Mutating a minibinder against human HPRT

The starting design is a 68-residue minibinder that lays two of its three helices against human hypoxanthine-guanine phosphoribosyltransferase (HPRT), an enzyme of purine salvage. Every structure here is predicted, and every binding outcome is computed from those structures rather than measured.

Target sequence: ATRSPGVVISDDEPGYDLDLFCIPNHYAEDLERVFIPHGLIMDRTERLARDVMKEMGGHHIVALCVLKGGYKFFADLLDYIKALNRNSDRSIPMTVDFIRLKSYCNDQSTGDIKVIGGDDLSTLTGKNVLIVEDIIDTGKTMQTLLSLVRQYNPKMVKVASLLVKRTPRSVGYKPDFVGFEIPDKFVVGYALDYNEYFRDLNHVCVISETGKAKYKA

Starting binder: GEAIKRIAQEMKDLAQWGANNPVSPDDMVRALEIFHKLVDALDKGGDDEDVYNEAKALMKELSDKYLN

Predicted structure:
């Protein structure tokens, strides 16, 4: 099936000068450019909510927020979905859960994961499962999670991600609902922190080398 | 241990409730971050007094703010 890549930001996109936006002054040397202004994020997120409800709104939805990141995007998406549900002919039940993924093996290539902190996965049976991420780069972990979730026989499983990176390390996985497809750059802001910094930054921005060094753990 | 497991479940329950109620996004992030730390502590053997105390303090703060 053909899936929309969302709003595609080209590899040579220069972005916008920081001075044109509300940027906390303490980040003045920590950021290169604004890539995705907050207003565009919000409009795109509202459209994603409409797409989600069009495909999944006929049945009980379980929305899974993948920790650690991404709650701001999850919350904004969920608010738009709730508004759509409120205005529909029928109320669709919606369950929220928070999960964390952990690799069992000592690293790299096994691909095995454990889902931690969520309700029993058997509660997904017969449901329209929406997995929500802030950013997908390789897609390996999401493929493994989808395989695991599918073992519990949901009615359907779909993935929404605010950002998808174009990276040569991609396994070719594409989410069902994509906010923005972006270059392989280190981004922060909105739903994306770096060592708990940049949470007061409303736009998705490219971090500078100075910023990486300054906030390195 | 069992204390960390119990408070981790309580924090998750609060976050699930908060996702459907008017809890500020900042407070939700705080709750979910503590939940994350509690899960990490359980994976390491379930014994981290600092994380437990931080979780207790946050749980009380958020309960007082939203569940009165």
């Amino acid at each position: 099936a053909t899936r929309s890549p969302g709003v595609v930001i080209s590899d040579d996109e220069p972005g916008y000068d920081l001075d044109l936006f509300c940027i906390p002054n303490h980040y003045a040397e920590d950021l290169e450019r604004v890539f995705i202004p907050h207003g565009l994020i919000m409009d795109r997120t509202e459209r994603l909510a409409r797409d989600v409800m069009k495909e999944m709104g006929g049945h009980h939805i379980v929305a899974l927020c993948v920790l650690k990141g991404g709650y701001k995007f999850f919350a904004d998406l969920l608010d738009y979905i709730k508004a759509l549900n409120r205005n529909s002919d029928r109320s669709i039940p919606m369950t929220v859960d928070f999960i964390r993924l952990k690799s069992y093996c000592n690293d790299q290539s096994t691909g095995d994961i454990k889902v931690i902190g969520g309700d029993d996965l058997s509660t997904l049976t017969g449901k329209n499962v929406l997995i929500v991420e802030d950013i997908i780069d390789t897609g390996k972990t999401m493929q493994t999670l989808l395989s695991l979730v599918r073992q519990y026989n949901p009615k359907m499983v779909k993935v929404a991600s605010l950002l998808v990176k174009r990276t040569p390390r991609s396994v070719g996985y594409k989410p069902d609902f994509v906010g923005f497809e972006i270059p392989d750059k280190f981004v922060v802001g909105y739903a994306l922190d770096y060592n708990e910094y940049f949470r007061d930054l409303n736009h998705v921005c490219v971090i500078s080398e100075t910023g990486k060094a300054k906030y390195k753990a | 241990g069992e204390a960390i497991k119990r408070i981790a479940q309580e924090m998750k329950d609060l976050a699930q409730w908060g996702a459907n109620n008017p809890v500020s996004p900042d407070d939700m992030v705080r709750a979910l971050e503590i939940f994350h730390k509690l899960v990490d502590a359980l994976d390491k053997g379930g014994d981290d007094e600092d994380v437990y105390n931080e979780a207790k303090a946050l749980m009380k703060e958020l309960s007082d703010k939203y569940l009165n």

On the binder's first helix, K12 forms salt bridges with target D97 and D119, while A15, Q16 and A19 lie along the target strand carrying V96 and F98. On its second helix, M28, L32 and F35 cover a hydrophobic patch made of target L67, Y71 and F98. Binder E33, D40 and D43 pair with target R199, R100 and K102, respectively. Each mutant is built on and compared with the template, meaning the best design so far.

Q: Would P25F with D43Q disrupt binding to the target?

A: Yes, predicted binding is severely disrupted. In the template's second helix, P25 grazes target Y71 and D43 pairs with target K102. Glutamine gives up the charge behind that pairing, but the mutant cannot be placed reliably, so its contacts cannot show which mutation is responsible. Neither is kept.

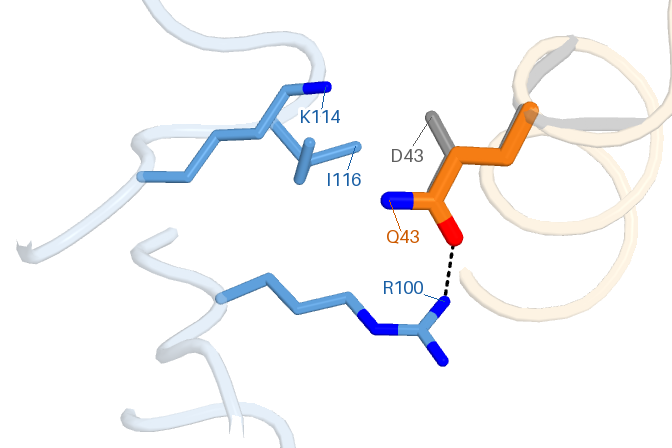
D43Q near target R100, K114 and I116, with the old binder laid onto the new pose, the old side chain gray, the new one orange and target residues blue. Only one of the repeated predictions is pictured each time, with dashes for its possible hydrogen bonds; the text counts only contacts that most of the models share.

Q: Would P25F alone be a step backward for this binder?

A: Yes, modelled binding worsens sharply, again with no dependable pose. This mutation is enough to do the damage, leaving the effect of D43Q unknown. A bulky ring may not fit at the start of the second helix. The template stays.

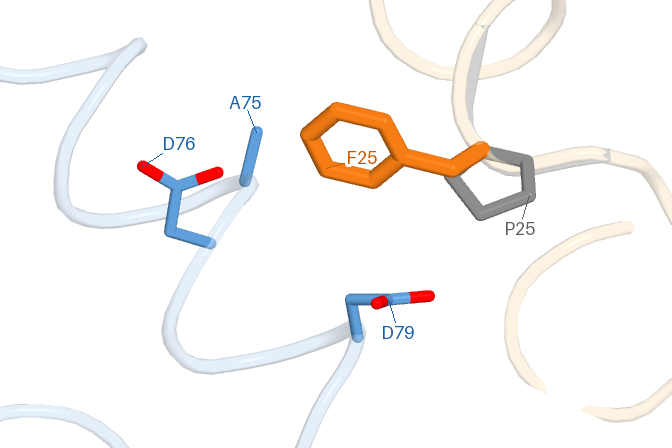
P25F beside target A75, D76 and D79, with the old binder overlaid on the new pose.

Q: If we swap in A15L and H36E, does the binder hold onto the target any differently?

A: Yes, it is predicted to hold on better. Binder L15 still meets target F98, now with more hydrophobic surface. Binder residue 36 goes from touching target K68 and R100 to touching L67 and K68, and an acid plausibly suits these basic surroundings. Either mutation could explain the gain, and both enter the template.

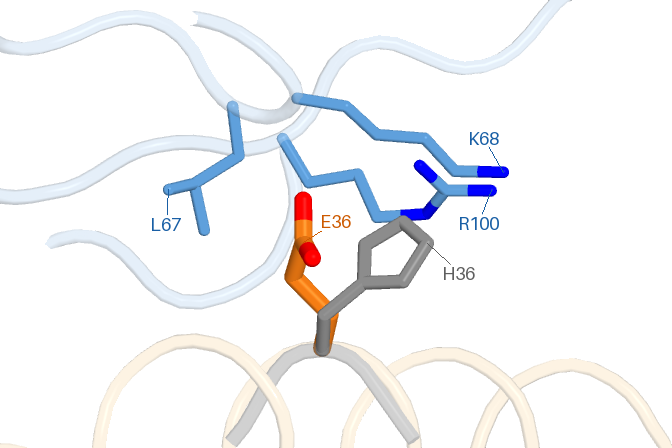
H36E with target L67, K68 and R100.

Q: Would you expect K12R to help this binder engage the target?

A: No, predicted engagement seems unaffected. Arginine preserves the first helix's salt bridges to target D97 and D119 and adds packing against G118 and D119, while binder Q16 loses its hydrogen bond to target D119. Either positive side chain appears to serve, and the template keeps lysine.

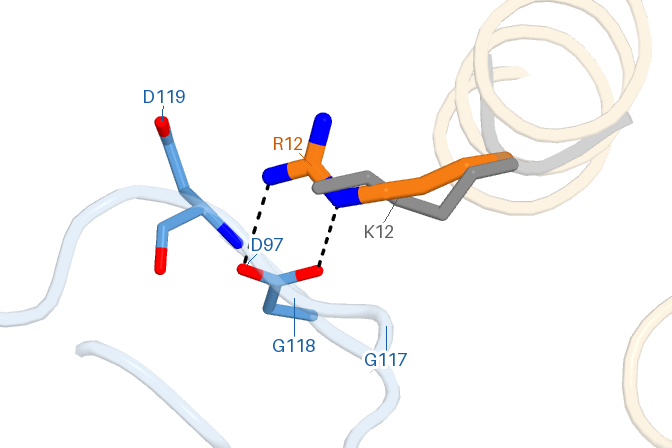
K12R with target D97, G117, G118 and D119.

Q: After F35Y, does the binder bind the target more or less avidly?

A: More avidly, the prediction says. The ring on the second helix stays against target L67 and trades packing on G117 for a hydrogen bond to the G118 backbone. Tyrosine's hydroxyl probably helps by offering this glycine loop a polar partner, even though binder K12 loses its salt bridge to target D97. F35Y is carried forward.

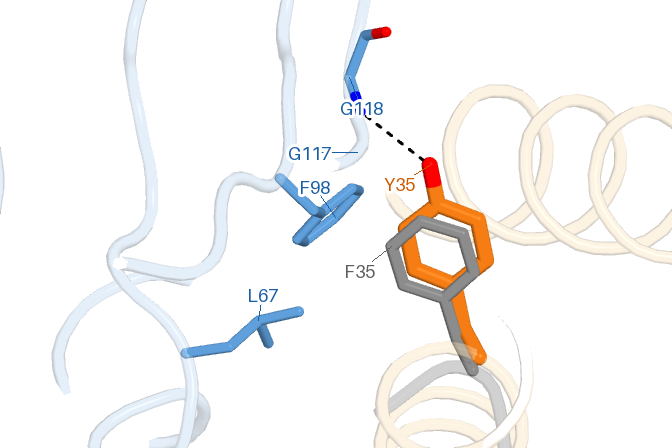
F35Y with target L67, F98, G117 and G118.

Q: Would A19I disrupt binding to the target?

A: No, computed binding looks undisturbed. Like alanine, isoleucine touches target V96 and bonds through its backbone to K82, and it also reaches target Y71 and L78. The extra packing brings no net benefit, perhaps because binder Q16 loses its hydrogen bond to target D97. Alanine stays.

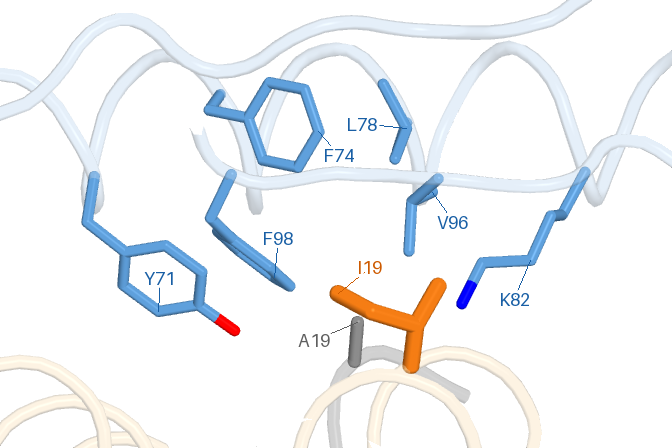
A19I among target Y71, L78, K82 and V96.

Q: Would M28Y with M59Y be a step backward for this binder?

A: No, it is a large predicted step forward. The pose shifts, and where binder M28 rested on target Y71, Y28 lies against F74, A75 and L78 on a target helix. A broad ring seems well suited to that hydrophobic surface. Binder K12 also gains contact with target F98, and binder N20 with target P93.

Residue 59, on the binder's third helix, makes no lasting contact before or after. That makes M28Y the likelier cause, though it is not tested alone. Both join the template.

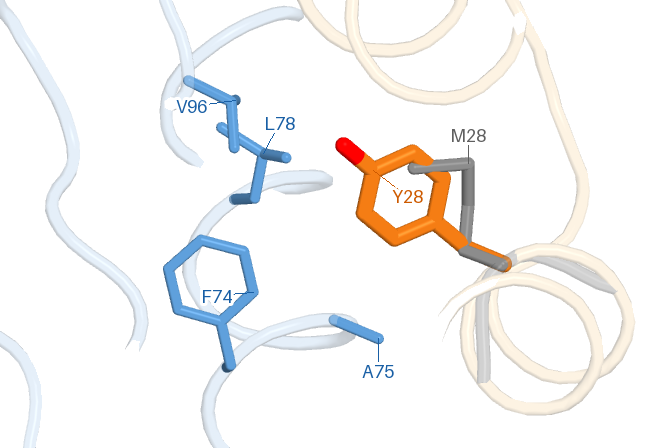
M28Y with target F74, A75, L78 and V96, with the old binder overlaid on the new pose.

Q: If we swap in Y35F and E36A, does the binder hold on any differently?

A: Yes, its predicted hold is far weaker, and no reliable pose emerges. In the template, Y35 hydrogen bonds to the backbone of target G117, while E36 bonds to target Y71 and forms a salt bridge with R100. The mutations remove the polar groups behind these links, a plausible cause, though their shares cannot be separated. Both are dropped.

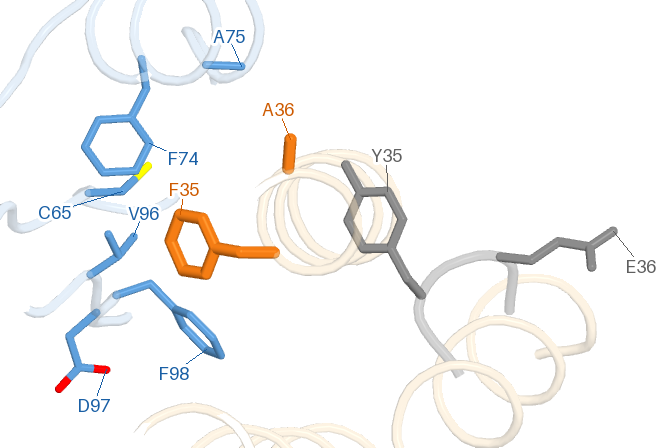
Y35F and E36A near target C65, F74, V96 and F98, with the old binder overlaid on the new pose.

Q: Would you expect R6K with P25V to help this binder engage the target?

A: No, modelled engagement is about the same. Binder residue 6 has no steady partner either way, and V25 sits against target A75 and D79 just as proline does. This suggests that phenylalanine's trouble was bulk, although it was tried on an earlier template. Neither mutation is kept.

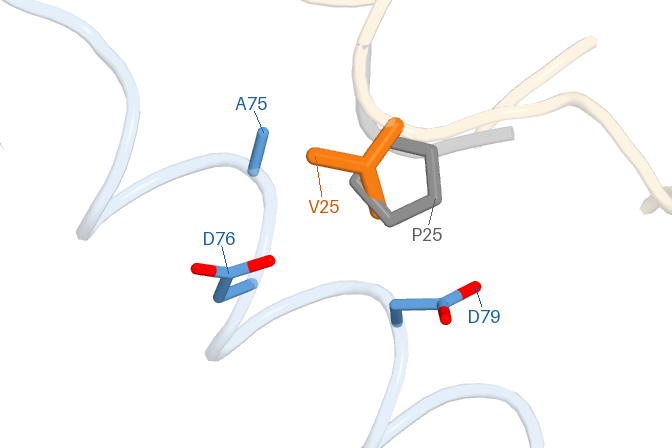
P25V with target A75, D76 and D79.

Q: After N21E and V29W, does the binder bind more or less avidly?

A: Far less avidly, according to the prediction. Binder loop residue 21 keeps its backbone bond to target K82, and residue 29 still touches target Y71 and K72, so the local contacts explain little. Elsewhere, binder Y35 and E36 lose their polar links to target G117, Y71 and R100. Tryptophan may nudge the second helix, but the new charge could also matter. The template stands.

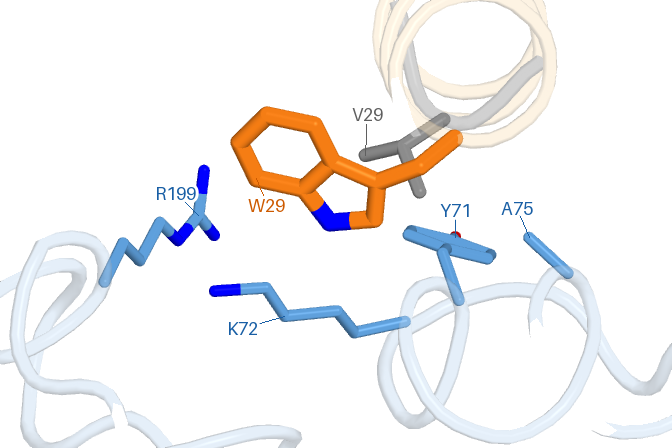
V29W with target Y71, K72, A75 and R199.

Q: Would Q16Y with A19V disrupt binding to the target?

A: No, predicted binding holds steady. Binder Q16 bonds to the backbone of target M94 and V96, whereas Y16 lies against target V96 and F98 and bonds to D119. Binder residue 19 moves from target V96 to M94 and T95. The new contacts may roughly repay the lost ones, and the template is unchanged.

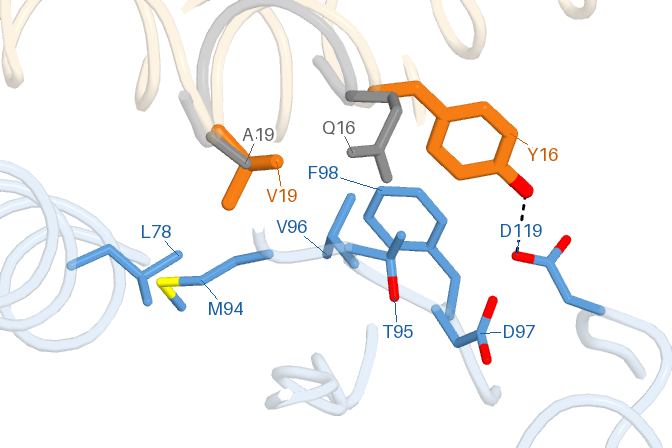
Q16Y and A19V with target M94, T95, V96, F98 and D119.

Q: Would K12N be a step backward for this binder?

A: Yes, computed binding worsens. Lysine lies against target F98 and forms a salt bridge with D119, while the shorter, neutral asparagine only brushes F98. Since arginine was tolerated, this position seems to favor a long, positive side chain. Lysine stays.

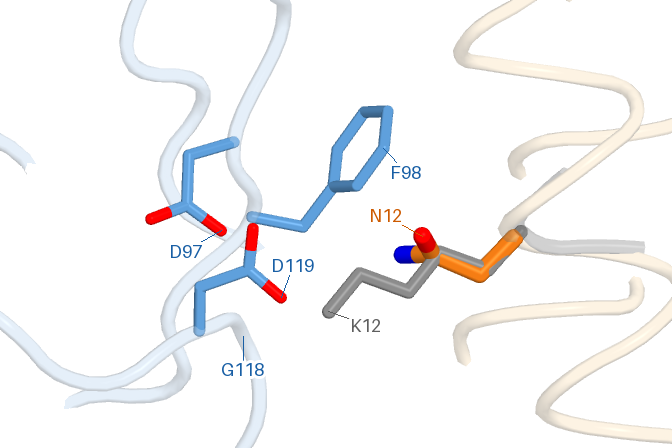
K12N with target D97, F98, G118 and D119.

Q: If we swap in N20E, does the binder hold on any differently?

A: Not really; the prediction is much as before. At the end of the first helix, glutamate keeps the hydrogen bond to the backbone of target M94, loses contact with P93 and bonds through its own backbone to target R86. The exchange looks even, and the template keeps asparagine.

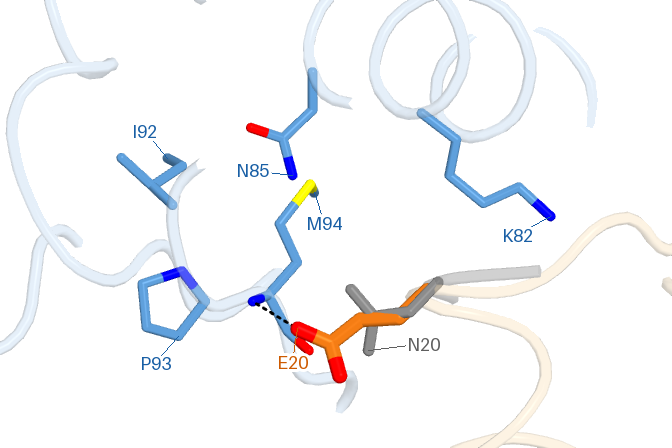
N20E with target K82, N85, P93 and M94.

Q: Would you expect Q16T with L32M to help this binder engage the target?

A: No, the pair is expected to hinder engagement. Binder T16 keeps the bond to the backbone of target V96 but loses the one to M94, perhaps for lack of reach. Binder M32 retains leucine's contacts with target Y71 and F98 and adds C65 and F74, so touching more residues is no guarantee of a gain. Either mutation could be responsible, and neither is kept.

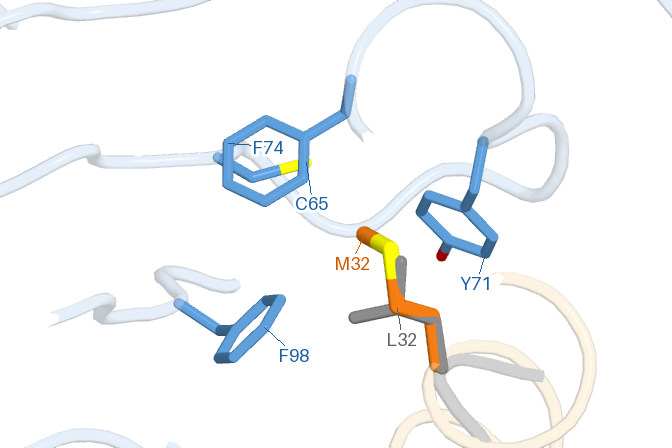
L32M with target C65, Y71, F74 and F98.

Q: After Q16A and N20I, does the binder bind more or less avidly?

A: Much less avidly, in the model. Binder Q16 and N20 hydrogen bond to the target backbone around M94 and V96, which their nonpolar replacements cannot do. The pose shifts, leaving binder A16 against target V96 and I20 against target L78. Losing these polar anchors together is a likely explanation. The template keeps both amides.

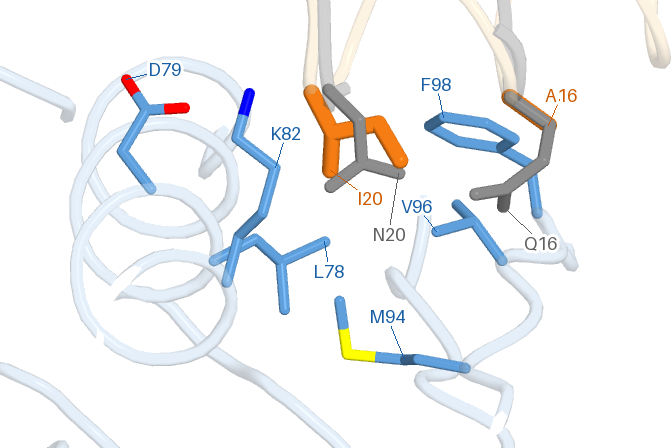
Q16A and N20I with target L78, K82, M94 and V96, with the old binder overlaid on the new pose.

Q: Would K56S with S63A disrupt binding to the target?

A: No, modelled binding looks undisturbed. Both positions lie on the binder's third helix and make no sustained target contact before or after, which probably explains the indifference. Neither mutation is adopted.

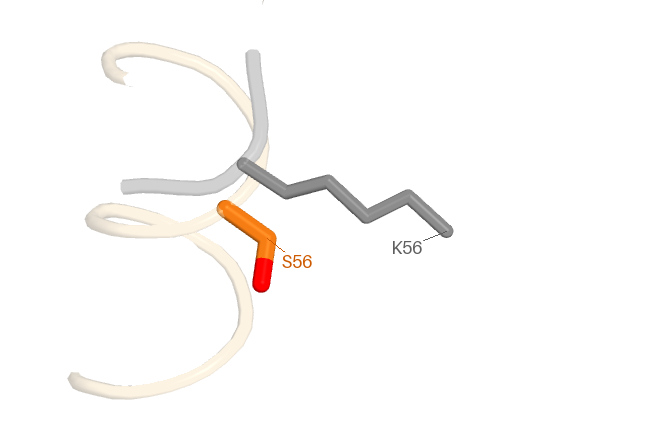
K56S, with no target residue close enough to be drawn.

The best design overall carries A15L, M28Y, F35Y, H36E and M59Y. Its interface is confidently modelled, and it is predicted to bind far better than the starting design.

Final binder: GEAIKRIAQEMKDLLQWGANNPVSPDDYVRALEIYEKLVDALDKGGDDEDVYNEAKALYKELSDKYLN

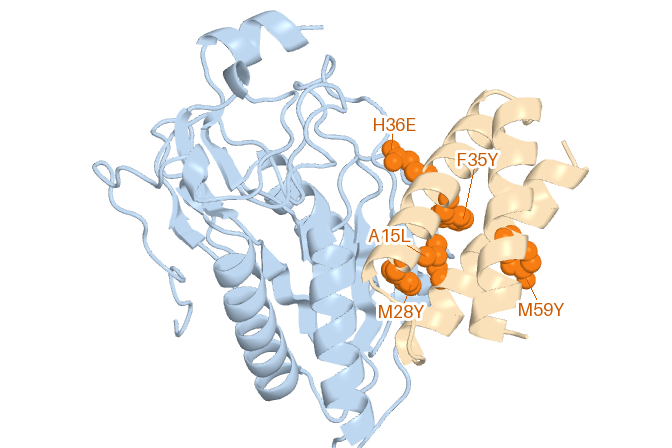
The final complex, with the target pale blue, the binder pale orange and side chains that differ from the start as orange spheres.

On the binder's first helix, the predictions favor a long, positive side chain at 12 beside target F98 and D119, and a hydrophobic one at 15 against target F98. They also favor side chains at 16 and 20 that can hydrogen bond, as the amides do to the target backbone around M94 and V96.

On the second helix, the favored design has a compact residue at 25, tyrosine at 28 against target F74, A75 and L78, and leucine at 32 against target Y71 and F98. Tyrosine at 35 is the only gain shown by a lone mutation, although several mutants lose its hydrogen bond at no predicted cost. Acids at binder positions 36, 40 and 43 complement target R100 and K102.

The predictions argue against phenylalanine at binder position 25 and a short, neutral residue at 12. With less certainty, because the mutations came in pairs, they also discourage tryptophan at 29 and stripping the polar groups from 16 and 20 or from 35 and 36. Extra bulk at 19 and small changes away from the interface bring no predicted benefit.